Client: The target is a HalX domain-containing protein from Aeromonas, possibly just one domain of it.

Target sequence: MEVKDEVRKGLEELEAKAKSNRFEIQEYQATFAEYNELRADFPALEATIDSVLRHTSQEFQTLRGRLAAVEEVMRTLGEGR

My starting design is an 83-residue minibinder: SRRKKRRLIKVFKKFLKLSQRQLRKIEEEIEEAEEEGDEELEEKLKERAKALEKVIKLKKKAIAAAEAGDEEKFKETGKELDQ

Co-folded model of the target and the binder:
């Protein structure tokens, strides 16, 4: 199989980005699990804790969208080789 | 309890580190968009970076307030996050 150096390098860079994003997704998920164990213990602070969770969840959803976009570009480049 | 408070602060610090990593990634993407001349993407990414910087600053304030035992300041930070 022949793949131009430019396409091959592009796919390698995208794969590295996808791998990094998947690692970050796993870290978010683990941290959310720890957070959920603790939130019931601080009822007087619940509003602030929930606010932090909402903004962090937005970061997480943005990261998931970026991974999906990277994976779509990788799939498209792989099909058009 | 003091042990549970320390665990909460540790979790907030983990979220802070994750936010800081995301900011660095966005900054790299901004540089890439500038090099490619993609002005629409560059502007969108800069807006996301500014929003994330505000969240990072407020997470730092919340952590500092929690470490100081300043419950009122901790609650105020939550209100600022929702603005």
């Amino acid at each position: 199989m022949e793949v131009k150096d430019e396409v091959r390098k592009g796919l390698e860079e995208l794969e590295a980005k996808a791998k990094s994003n998947r690692f970050e997704i796993q870290e978010y998920q683990a941290t959310f699990a720890e957070y959920n164990e603790l939130r019931a213990d601080f009822p007087a602070l619940e509003a602030t804790i929930d606010s932090v969770l909402r903004h962090t969840s937005q970061e997480f959803q943005t990261l998931r969208g970026r991974l999906a976009a990277v994976e779509e570009v990788m799939r498209t480049l792989g099909e058009g080789r | 309890s003091r042990r549970k408070k320390r665990r909460l602060i540790k979790v907030f610090k983990k979220f802070l580190k994750l936010s800081q990593r995301q900011l660095r990634k966005i900054e790299e993407e901004i540089e890439e968009a500038e090099e490619e001349g993609d002005e629409e993407l560059e502007e969108k990414l800069k807006e996301r970076a500014k929003a994330l910087e505000k969240v990072i600053k407020l997470k730092k304030k919340a952590i500092a307030a929690a470490e100081a035992g300043d419950e009122e300041k901790f609650k105020e930070t939550g209100k600022e996050l929702d603005q």

Where does it sit?

Consultant: On a mostly helical surface, where target residues including Y28, F32, Y35, I49, V52 and L53 form a hydrophobic strip with charged edges. The binder's first helix runs along it, flanked by the second and third. All structures and binding outcomes here are computed, with no experiment behind them.

Client: Each step changes the baseline, the best binder so far. Which binds more tightly, the V55K variant or the starting design?

Consultant: Neither; their predictions look equivalent. In the binder's second helix, valine only grazes target H55 and E59. Lysine rests against H55, but backbone hydrogen bonds from the third helix are lost, perhaps cancelling any gain.

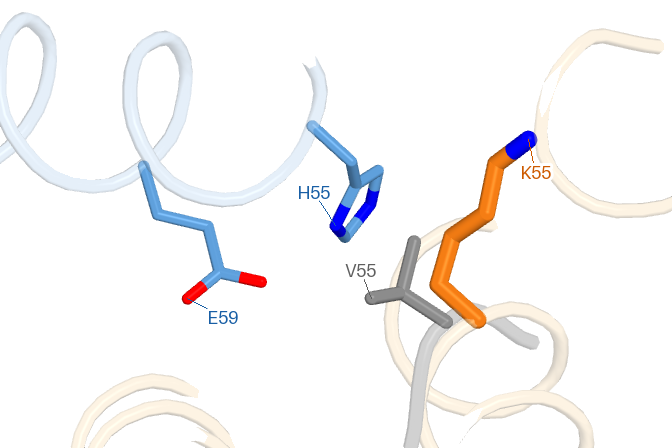
V55K near target H55 and E59, with the old side chain gray, the new one orange and target residues blue. The close-ups each come from a single predicted structure, whose polar contacts are dashed; the text counts only contacts that most of the models share.

Client: Does G78A reduce affinity?

Consultant: No, it raises predicted affinity and becomes the baseline. This third-helix glycine makes a backbone hydrogen bond to target S51; alanine instead brushes T48, S51 and V52. Binder F12 and F15 also reach target L53. Alanine may steady the helix and subtly reseat the interface.

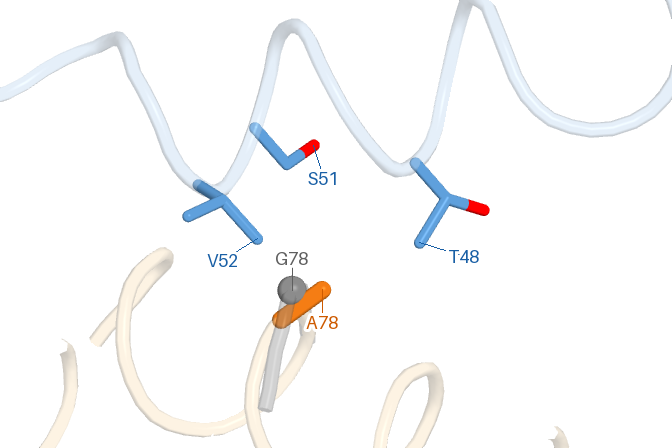
G78A beside target T48, S51 and V52.

Client: Is E71N an upgrade?

Consultant: No, it's a predicted sideways move. The third-helix glutamate leans on L45 in a target loop, while the shorter asparagine hardly reaches it. That contact seems to matter little.

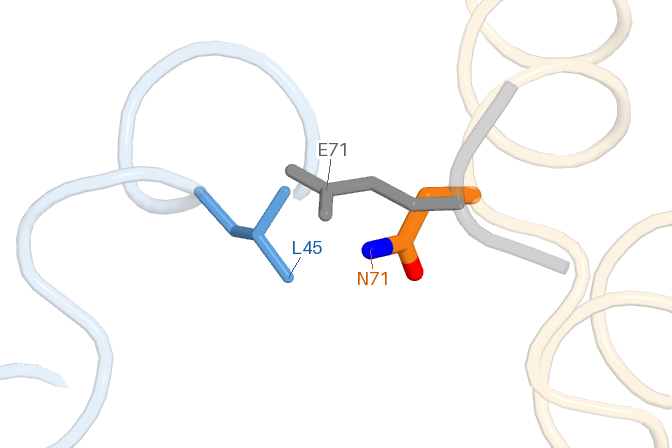
E71N near target L45.

Client: What's the verdict on D82E?

Consultant: Indifferent: no real change is predicted. Near the binder's C-terminus, either acid hydrogen-bonds to target S51 and forms a salt bridge with R54, so the extra length appears unnecessary.

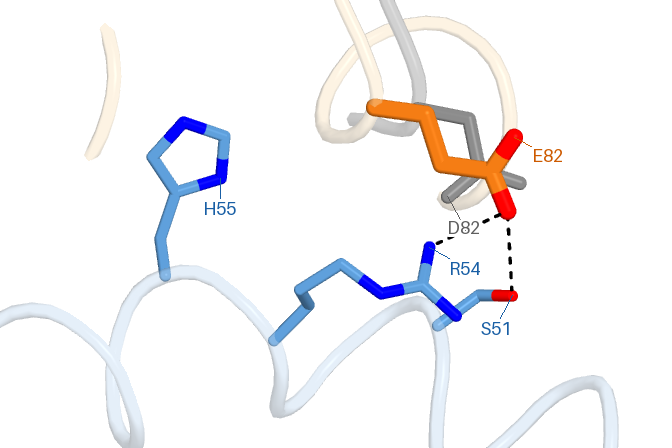
D82E with target S51, R54 and H55.

Client: Compare K5I with the baseline: which binds more tightly?

Consultant: The predictions put them level. Early in the first helix, lysine skims target F42 and isoleucine sits more fully against it. A hydrophobic partner suits that ring, yet brings no evident benefit here.

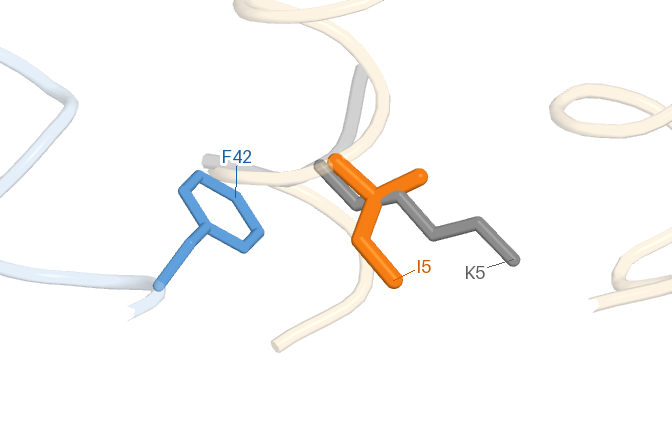
K5I beside target F42.

Client: Does R21K lower affinity?

Consultant: No, predicted affinity rises, so it joins G78A in the baseline. The first-helix arginine forms salt bridges with target E24 and E27; lysine keeps the E27 bridge and lies against E24. Binder Q22 gains a hydrogen bond to E24, and both it and binder F15 meet target Y28. The slimmer side chain may let its neighbors settle better.

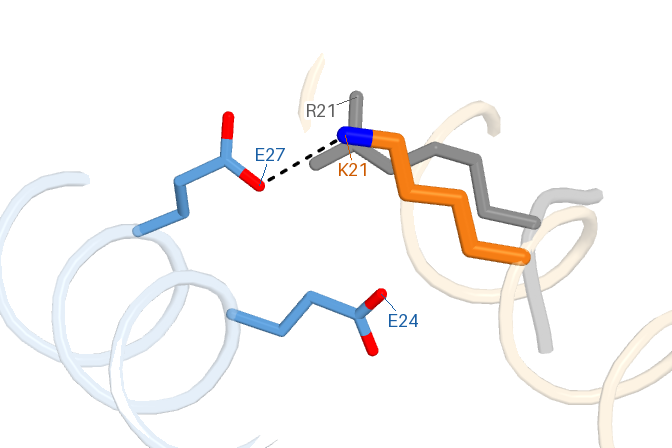
R21K with target E24 and E27.

Client: Is L81M an upgrade?

Consultant: No, it's a predicted downgrade. Both third-helix residues touch target V52, and methionine adds a backbone hydrogen bond to H55. However, binder Q22 rearranges its contacts and binder K5 leaves target F42. Flexible methionine may seat the helix less well than branched leucine.

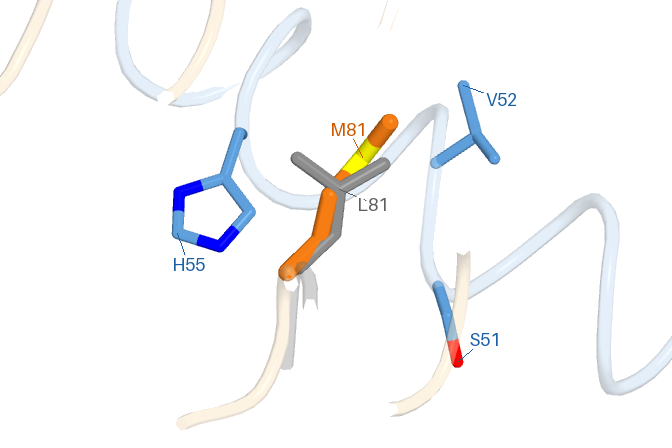
L81M near target S51, V52 and H55.

Client: What's the verdict on going back with A78G?

Consultant: Unfavorable: weaker predicted binding. Glycine trades alanine's light contacts for the backbone hydrogen bond to target S51 again. Binder F12 and F15 lose target L53, and F15 also loses Y28. This supports the idea that alanine helps position those rings.

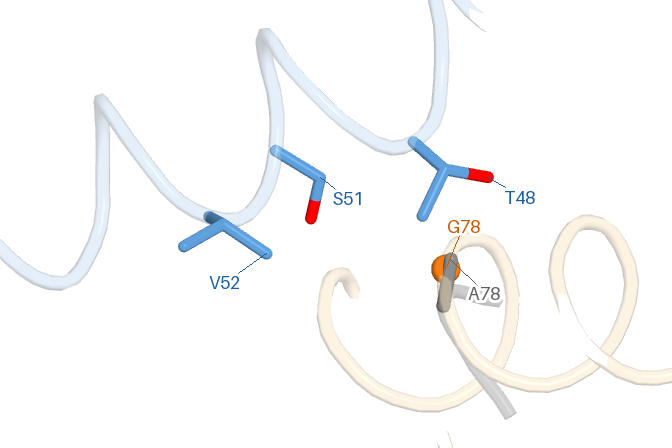
A78G beside target T48, S51 and V52.

Client: Which binds more tightly, the F15Y variant or the baseline?

Consultant: The baseline, by a large predicted margin. This first-helix phenylalanine nestles among target Y28, T31, F32, L53 and T56. Tyrosine hydrogen-bonds to the T31 backbone but loses Y28, while binder F12 loses L53. The hydroxyl probably crowds a snug, largely nonpolar pocket.

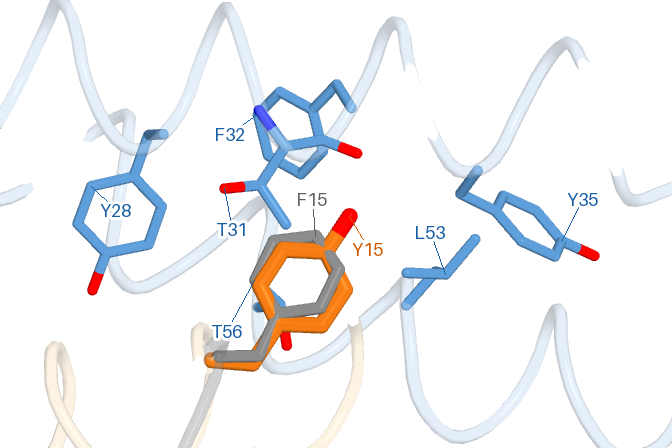
F15Y among target Y28, T31, F32, Y35, L53 and T56.

Client: Does F12Y reduce affinity?

Consultant: Yes, predicted affinity falls sharply. One turn earlier on the same helix, phenylalanine lies against target I49 and L53. Tyrosine shifts to V52 and Y35, hydrogen-bonding to the latter. That bond apparently cannot repay burying a polar group and leaving the original hydrophobic partners.

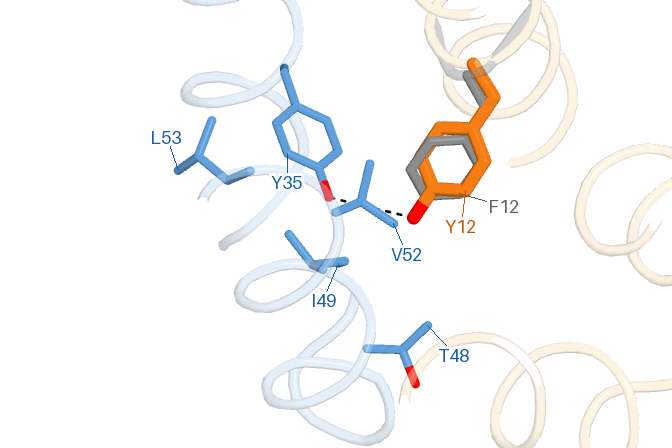
F12Y among target Y35, T48, I49, V52 and L53.

Client: Is Q22R an improvement?

Consultant: No, it's modelled as a sideways move. The first-helix glutamine hydrogen-bonds to target E24 and R66 and touches Y28. Arginine forms a salt bridge with E24 and reaches L63, but brings positive charge close to R66. Attraction and repulsion may roughly cancel.

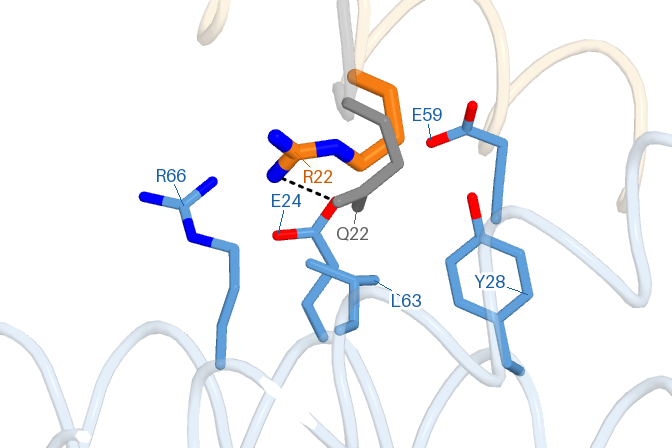
Q22R with target E24, Y28, E59, L63 and R66.

Client: What's the verdict on L18I?

Consultant: Unfavorable: binding is expected to weaken. Both first-helix residues meet target E27 and Y28, and the only loss is binder Q22's hydrogen bond to target E24. The contacts explain little, though isoleucine's branching near the backbone generally suits helices less well.

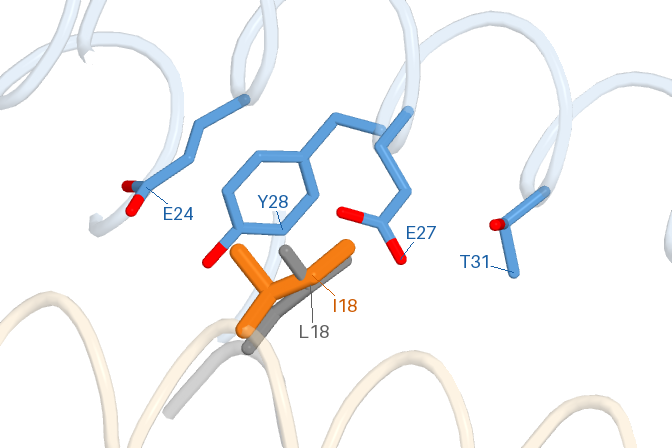
L18I near target E24, E27, Y28 and T31.

Client: How does K4R compare with the baseline?

Consultant: They look equivalent in the predictions. Near the binder's N-terminus, both side chains lie along target L38, D41 and F42 and form a salt bridge with D41. Either positive group seems to serve.

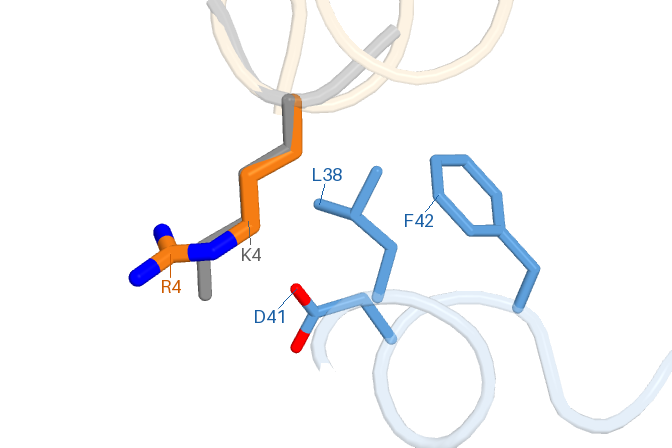
K4R with target L38, D41 and F42.

Client: Does F15V reduce affinity?

Consultant: Yes, the predicted drop is large. Of the ring's partners on the target, valine keeps only T56, losing Y28, T31, F32 and L53. It is hydrophobic, but presumably too small to fill the pocket.

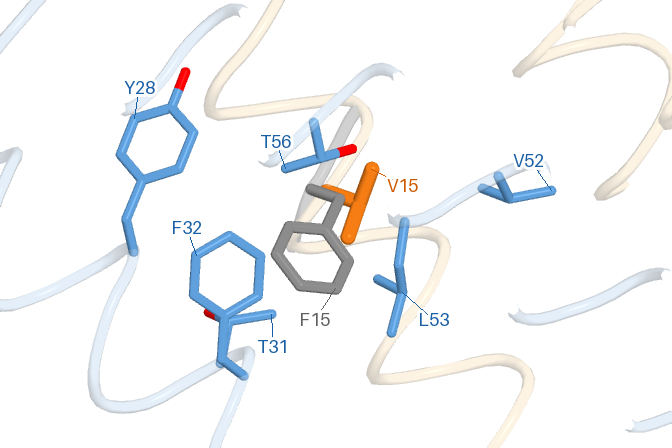
F15V among target Y28, T31, F32, V52, L53 and T56.

Client: Is F15L an upgrade?

Consultant: No, it's a steep predicted downgrade. Leucine reaches target T31 and T56 but misses Y28, F32 and L53. Taken with tyrosine and valine, this suggests the pocket needs both phenylalanine's shape and its nonpolar tip.

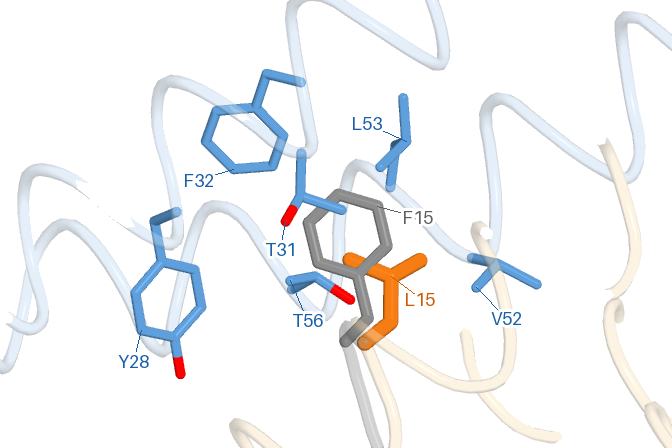
F15L among target Y28, T31, F32, V52, L53 and T56.

Client: What's the verdict on K4Q?

Consultant: Indifferent: predicted binding stays about the same. Glutamine replaces the salt bridge to target D41 with a hydrogen bond, keeps F42 and loses L38. Positive charge appears optional at this edge.

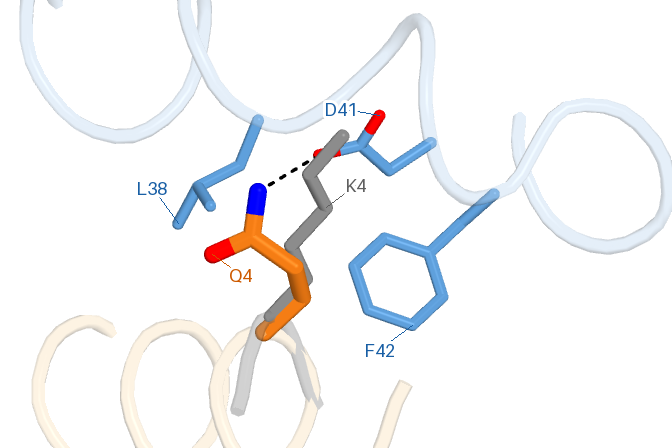
K4Q with target L38, D41 and F42.

Client: Which design comes out best overall?

Consultant: The one carrying G78A and R21K. It has a confidently modelled interface and far better predicted binding than the start.

Its sequence is: SRRKKRRLIKVFKKFLKLSQKQLRKIEEEIEEAEEEGDEELEEKLKERAKALEKVIKLKKKAIAAAEAGDEEKFKETAKELDQ

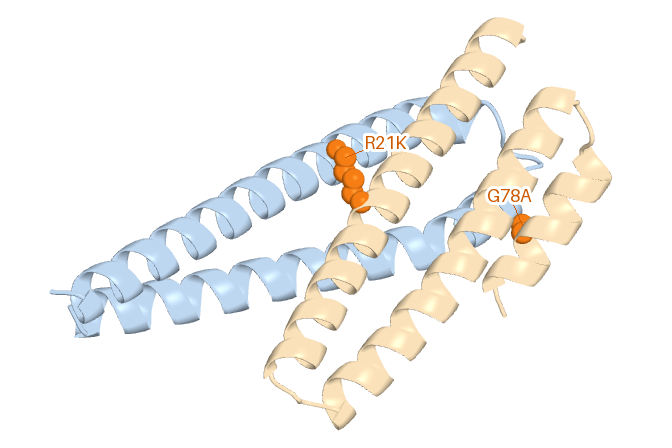
The final complex, with the target pale blue, the binder pale orange and side chains that differ from the start as orange spheres.

Client: So what does this target want from a binder?

Consultant: The predictions favor a hydrophobic first-helix face built around binder F12, against target I49 and L53, and binder F15, among target Y28, T31, F32, L53 and T56. Tyrosine at either position is costly despite its new hydrogen bond, as are valine and leucine at 15.

Around that core, they prefer leucine to isoleucine at binder position 18, leucine to methionine at 81, and alanine to glycine at 78. Facing target E24 and E27, lysine at 21 beats arginine, even with less salt bridging.

Binder positions 4, 5, 22, 55, 71 and 82 tolerate the substitutions tried, without predicted gain. The predictions therefore favor preserving the fit of the two phenylalanines, and avoiding changes that trade it for an extra polar bond.